Student: What is the target, and where does the binder sit?

Tutor: It is a bacterial PIN-like protein of the DUF5615 family. The site includes a strand near its C-terminus, nearby loops and a helical surface.

Student: The target sequence is MTLLVDMNLPPTFASALESAGFSAVHWSDVGAPTADDFEILAWARQHGRVLITHDLDFSAILAASGDDAPSVVQLRAQDMLAPQLLQIVRMALTQHAAQIRRGALLSINEAGTRVRVLPLNR

The starting minibinder is MSALEKLRKRGYSVYKELEGYFARDEETRTDFIKLAGDVSQEKAIEELYEYIKKETPKRSKNLPKLKGEI

Modelled complex:
Amino acid sequence: MTLLVDMNLPPTFASALESAGFSAVHWSDVGAPTADDFEILAWARQHGRVLITHDLDFSAILAASGDDAPSVVQLRAQDMLAPQLLQIVRMALTQHAAQIRRGALLSINEAGTRVRVLPLNR
Amino acid sequence: MSALEKLRKRGYSVYKELEGYFARDEETRTDFIKLAGDVSQEKAIEELYEYIKKETPKRSKNLPKLKGEI
Repeated sequence: MTLLVDMNLPPTFASALESAGFSAVHWSDVGAPTADDFEILAWARQHGRVLITHDLDFSAILAASGDDAPSVVQLRAQDMLAPQLLQIVRMALTQHAAQIRRGALLSINEAGTRVRVLPLNR
Repeated sequence: MSALEKLRKRGYSVYKELEGYFARDEETRTDFIKLAGDVSQEKAIEELYEYIKKETPKRSKNLPKLKGEI
């Protein structure tokens, strides 16, 4: 699977994902730093990439649009150190790969993972 | 009442997968997933129930038994 890392995560996170065996790009390498959430989501959908983000607003956009893609991984554990966060993301992408390929919104924290199948209910 | 029975009453069917357990709500198409680690099935399901209780509003459902659930 191929990944897009949002501006609210550092470019080194995308590099770390590549070192872990994923194809990943950071938004700063493909688009304007001033792009809004709609533009980033549309780009991810167009290029078949799973969006990795700290931003919680993408769930509202997906719900309003009724789209079945892209899959989004929301990280709700902002107080975690980067190595722990990378491990959580790696495990989630591996363990939920089938749902992610079909279209899903994942919300991840230290307690567990919530997976919602796209399109979201209105 | 067991955590499994509580989850079913709350509207979640529980399944075992290779690396843990998930509780699925067919109405909202939502899964909650907890990795098992080194704990018993009973303990893992208790932890899953506590996670779901924290994350979702209280509700009561009368679910039919679905294929493959625990």

How should I read the results?

Tutor: Every structure, and every gain, loss or lack of change, is computed rather than measured. The binder ends at residue 70, so higher numbers belong to the target. Its strand pairs with the target's through backbone hydrogen bonds: Arg29 to Val117, Asp31 to Val115 and Ile33 to Thr113.

Student: Take E19A+R24Q+I33L+E55D. Glu19 hydrogen-bonds to Gln95, Arg24 has no steady contact, Ile33 packs against His96 and Val115, and Glu55 forms a salt bridge with Arg76.

Tutor: This is predicted to impair binding. No reliable pose emerges, so the cause is unclear, though alanine cannot make Glu19's side-chain hydrogen bond.

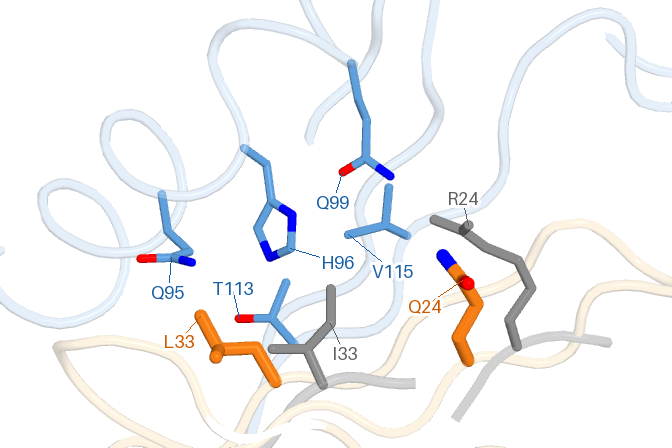
I33L and R24Q near Gln95, His96 and Val115, with old side chains gray, new ones orange and target residues blue. Here and below, any dashes link polar atoms that lie close in one sampled model; a bond that most other predictions lack is treated as absent in the text.

Student: What about R29G+I33M? Both original residues lie in the pairing strand, and Arg29 also rests against Val117.

Tutor: The design is predicted to bind more weakly, and its placement is uncertain. Glycine may loosen the strand, or methionine may fit poorly.

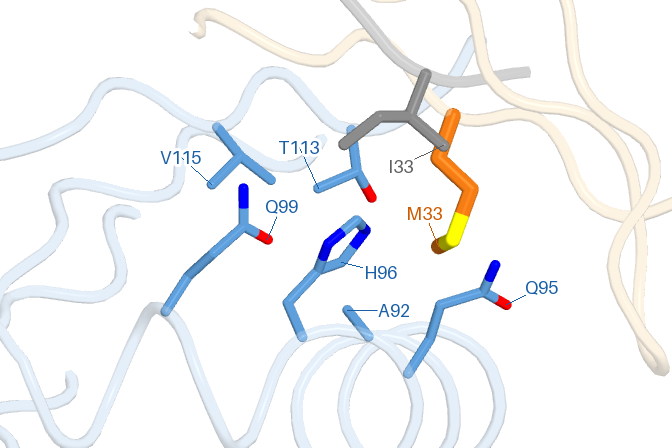
I33M near His96, Thr113 and Val115.

Student: And E19Q+R29K+D31S? Glu19 bonds to Gln95, Arg29 touches Val117, and Asp31 hydrogen-bonds to Gln99.

Tutor: It is predicted to bind far more weakly, without a settled pose. Even these modest changes may together disturb the strand and its neighboring polar contacts.

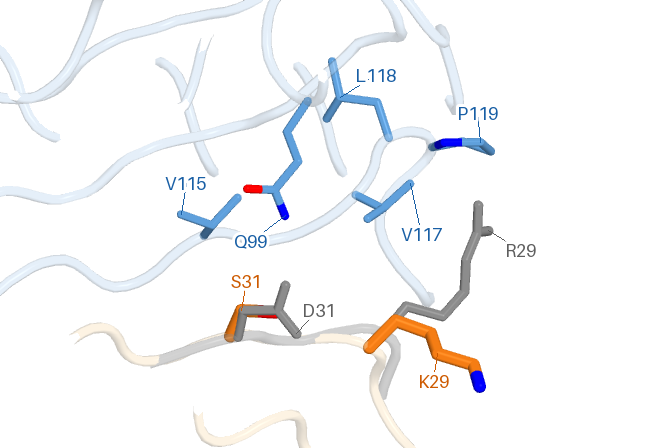
D31S and R29K near Gln99, Val115 and Val117, overlaid on the earlier pose.

Student: What does K34R+Y51F do? Lys34 bonds to Ala111's backbone. Tyr51, on a helix, packs against Ala111, Gly112 and Thr113 and hydrogen-bonds to the backbone from Gly112 to Arg114.

Tutor: The pair is predicted to improve binding and becomes the best design so far. Arg34 keeps the Ala111 bond, while Phe51 keeps the packing without the hydrogen bonds. The ring seems to matter more than its hydroxyl, though neither substitution can be credited alone.

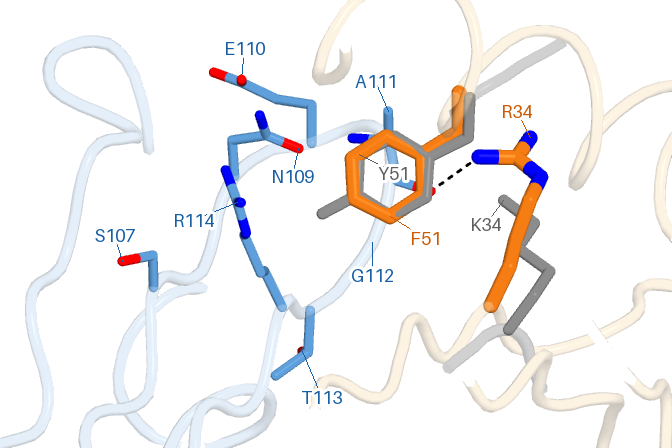
Y51F and K34R near Ala111, Gly112 and Thr113.

Student: From there, how about E19Q+D31Q+R34I? The existing residues bond to Gln95, Gln99 and Ala111, respectively.

Tutor: That is predicted to impair binding severely, with no dependable arrangement. Isoleucine has no side-chain donor for Ala111's backbone, which may contribute.

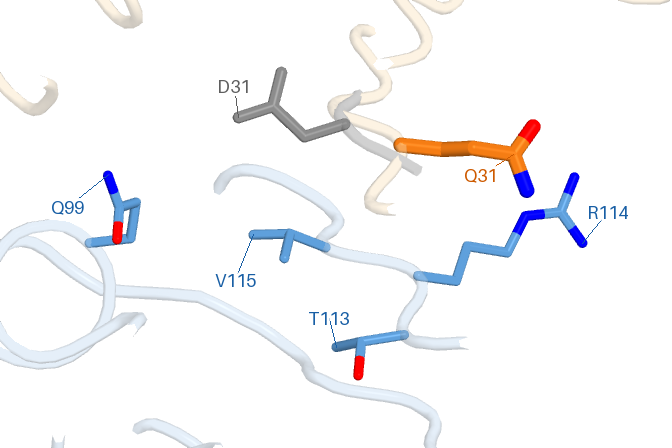
D31Q near Gln99 and Val115.

Student: What about F32D alone? Phe32 lies against Arg114.

Tutor: The design is predicted to bind much more weakly and has no clear pose. Aspartate might seem a natural partner for arginine, but the ring probably supplies packing that a short, charged group cannot.

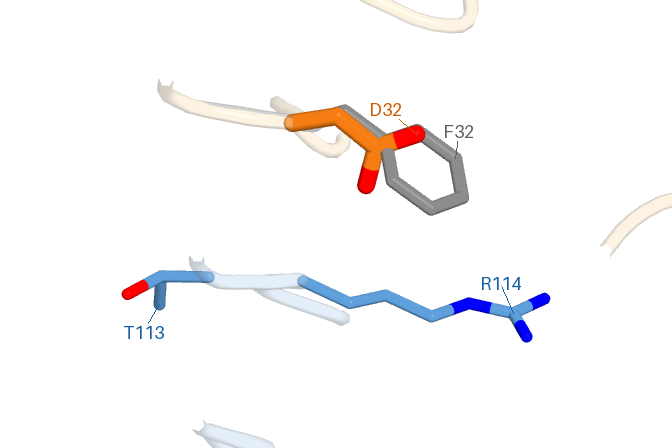
F32D near Thr113 and Arg114, overlaid on the earlier pose.

Student: And R34Y+E55R, where Arg34 bonds to Ala111 and Glu55 pairs with Arg76?

Tutor: These are predicted to impair binding greatly, leaving the docking unresolved. Arg55 would replace attraction to Arg76 with repulsion, a plausible cause.

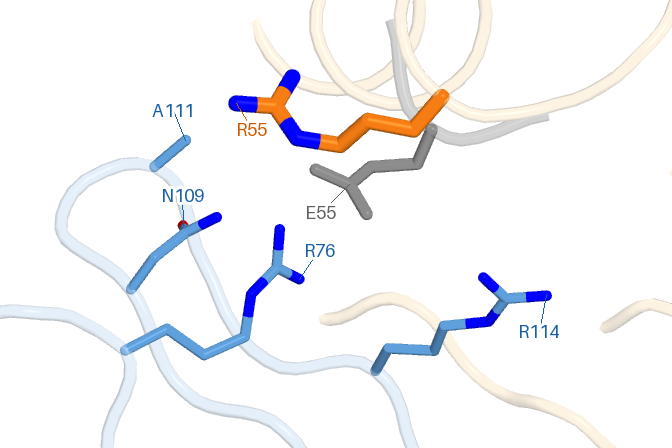
E55R near Arg76 and Arg114, overlaid on the earlier pose.

Student: Consider E19W+R29T+F32T+F51T. Glu19 bonds to Gln95, Arg29 touches Val117 and Arg122, Phe32 meets Arg114, and Phe51 covers Ala111 through Thr113.

Tutor: It is predicted to bind far more weakly, and no convincing complex forms. Losing both phenylalanine rings probably removes important packing.

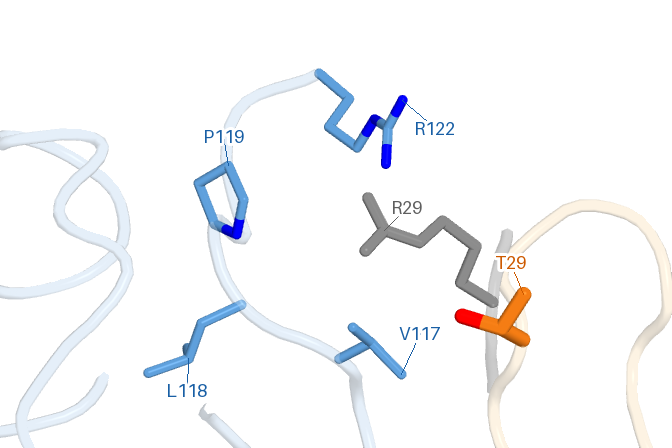
R29T near Val117 and Arg122, overlaid on the earlier pose.

Student: How does E19L+D31G+E55D fare? Those positions currently engage Gln95, Gln99 and Arg76.

Tutor: The set is predicted to impair binding sharply, with the binder's position uncertain. Glycine could destabilize the strand, and the shorter Asp55 might miss Arg76.

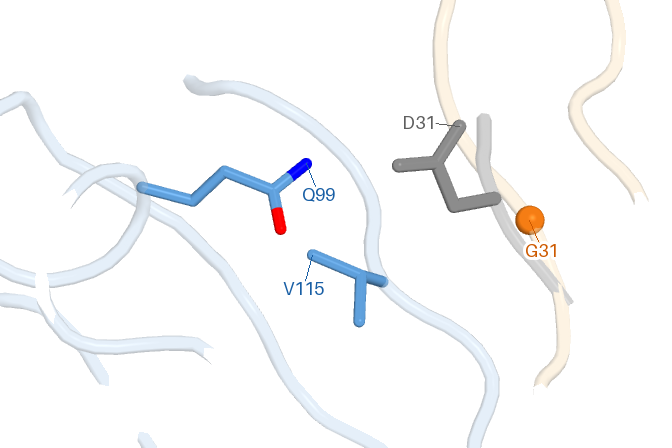
D31G near Gln99 and Val115, overlaid on the earlier pose.

Student: What about E19W+D31T+I33S? Glu19 bonds to Gln95, Asp31 bonds to Gln99, and Ile33 packs against His96 and Val115.

Tutor: This design is predicted to bind more tightly and is now the best design so far. Trp19 packs against Met91, Ser33 hydrogen-bonds to His96, and the backbone pairing holds. Arg34 gains packing on Ala111, while the Gln95 and Gln99 bonds, Ile33's packing and Thr30's contact with Arg116 are lost. The new hydrophobic and polar contacts may together outweigh those losses.

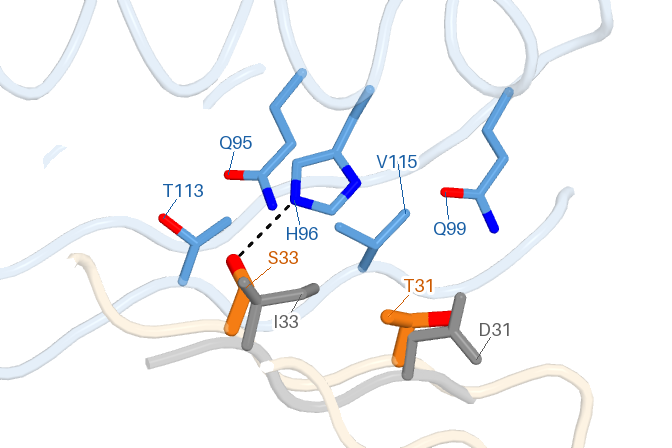
I33S and D31T near His96, Gln99 and Val115.

Student: Building on that, what of R29K+F51E? Arg29 touches Val117 and the like-charged Arg122, and Phe51 covers Ala111 through Thr113.

Tutor: It is predicted to bind much more weakly, with no trustworthy pose. Glutamate probably suits the patch under that ring poorly, and lysine leaves the charge conflict in place.

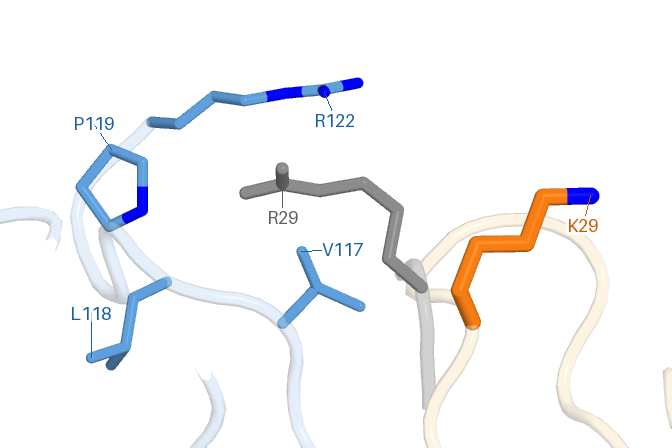
R29K near Val117 and Arg122, overlaid on the earlier pose.

Student: And E17D+F32L? Glu17 only grazes Gln95, while Phe32 rests on Arg114.

Tutor: The pair is predicted to impair binding heavily, and no pose stands out. Position 32 may need a flat ring rather than just hydrophobicity, although Asp17 could contribute.

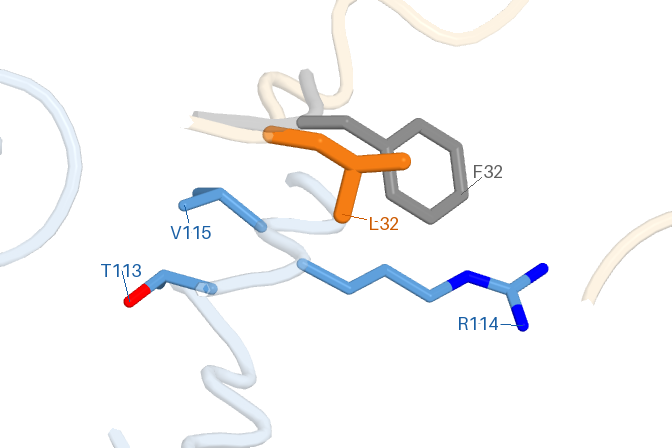
F32L near Arg114 and Val115, overlaid on the earlier pose.

Student: What happens with S33I+F51W+E55P? Ser33 bonds to His96, Phe51 packs around Gly112, and Glu55 pairs with Arg76.

Tutor: The design is predicted to bind far more weakly and cannot be placed with confidence. Proline removes the salt bridge and may distort the helix, while tryptophan may be too large.

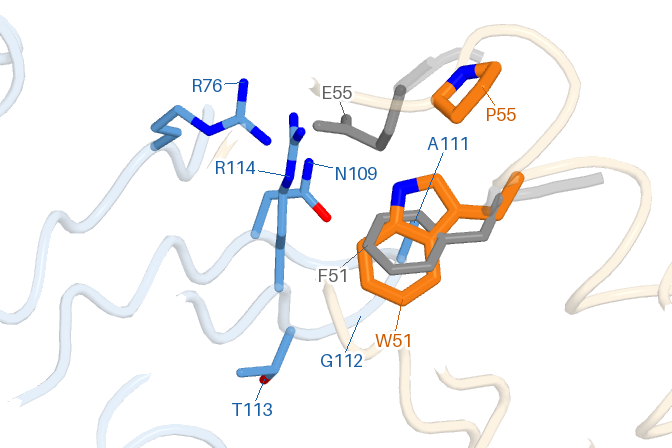
F51W and E55P near Arg76 and Gly112, overlaid on the earlier pose.

Student: And S33R alone, replacing the serine that bonds to His96?

Tutor: That is predicted to impair binding drastically, with no reliable fit. Serine and isoleucine have both been accommodated here, so arginine's length or charge is the likely problem.

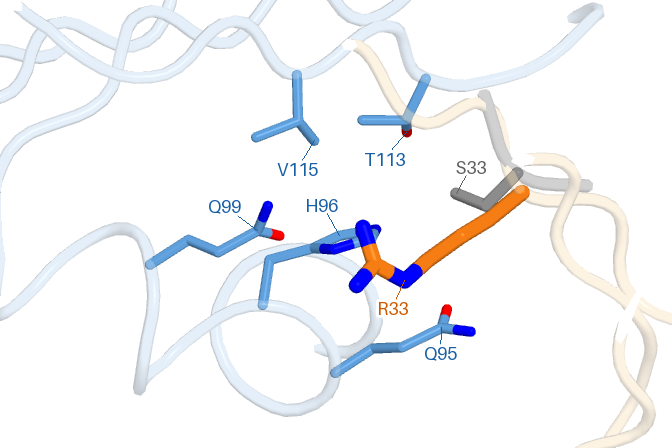
S33R near Gln95, His96 and Gln99, overlaid on the earlier pose.

Student: How about T31H+E55D? Thr31 pairs with Val115's backbone, and Glu55 with Arg76.

Tutor: It is predicted to bind much more weakly. His31 keeps the backbone bond, and Asp55 switches its salt bridge to Arg114. Crowding by histidine or losing Arg76 may matter, but the contacts do not explain so large a drop.

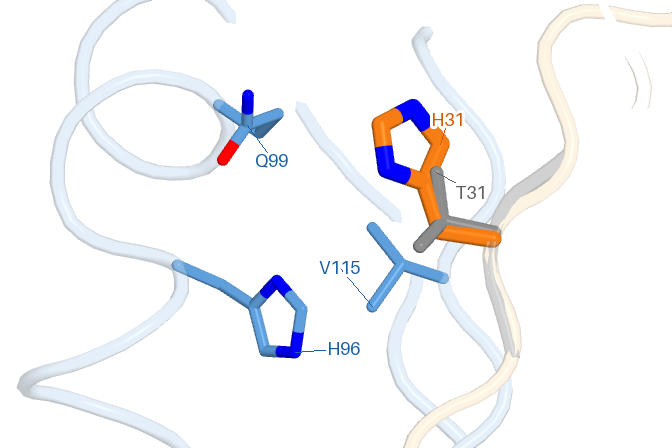
T31H near His96, Gln99 and Val115.

Student: What does L35F do? Leu35 packs against Met91.

Tutor: This substitution is predicted to improve binding, giving a new best design so far. Phe35 touches Ala92 and Gln95 as well as Met91, so the larger ring probably covers the target helix more fully.

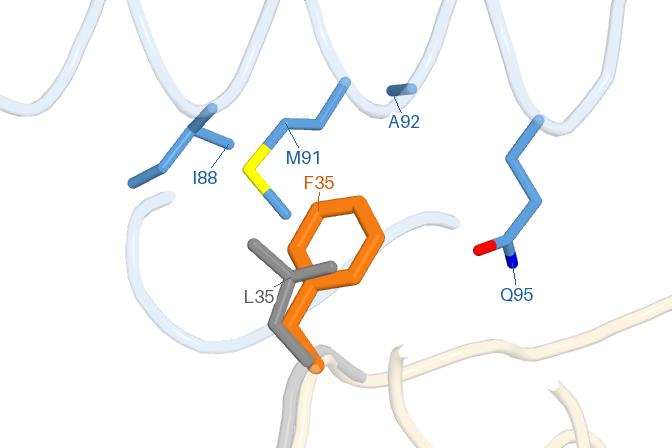
L35F near Ile88, Met91, Ala92 and Gln95.

Student: And F22S+R29D+F32Y+A36S on top of that? Phe22 and Ala36 have no steady contacts, Arg29 lies against Val117 and Arg122, and Phe32 against Arg114.

Tutor: The design is predicted to bind more tightly, so these are kept. Asp29 retains the Val117 contacts and forms a salt bridge with Arg102, Tyr32 still packs on Arg114, and neither new serine makes steady contact. Thr31 gains a hydrogen bond to Gln99 and Ser33 one to Gln95, though Arg24 now sits near the like-charged Arg102. Reversing the charge at 29 plausibly helps among these arginines, but its effect is not isolated.

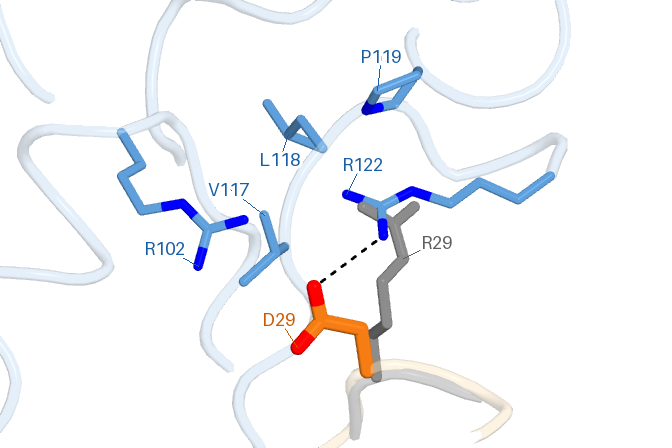
R29D near Arg102, Val117 and Arg122.

Student: Which design is best overall?

Tutor: That last one, which is predicted to bind far more tightly than the start. Its sequence is MSALEKLRKRGYSVYKELWGYSARDEETDTTYSRFSGDVSQEKAIEELYEFIKKETPKRSKNLPKLKGEI

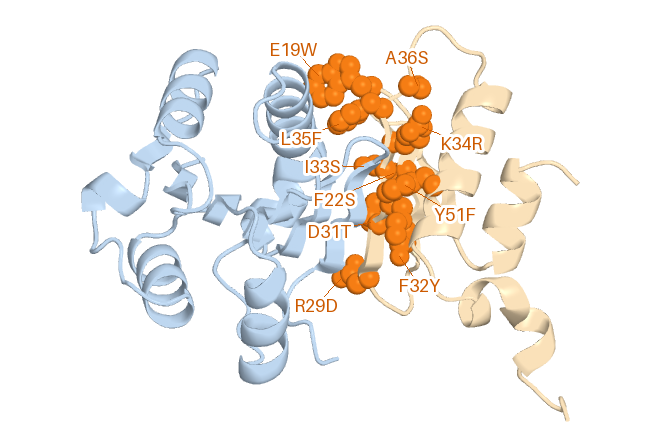
The final complex, with the target pale blue, the binder pale orange and side chains that differ from the start as orange spheres.

Student: So what does this target want?

Tutor: The predictions favor a binder strand whose residues 29, 31 and 33 pair with Val117, Val115 and Thr113. Their preferred side chains are an acid at 29 for Arg102 and small hydroxyl groups at 31 and 33 for Gln99, Gln95 and His96. Aromatic rings surround that strand: Trp19 and Phe35 around Met91, phenylalanine or tyrosine at 32 on Arg114, and Phe51 over Ala111 through Thr113. The best design also has a hydrogen-bond donor at 34 for Ala111 and glutamate at 55 for Arg76.

The clearest things to avoid are aspartate at 32 and arginine at 33. Evidence from combined substitutions also argues, less firmly, against glycine in the strand, losing the ring at 32 or 51, and replacing Glu55.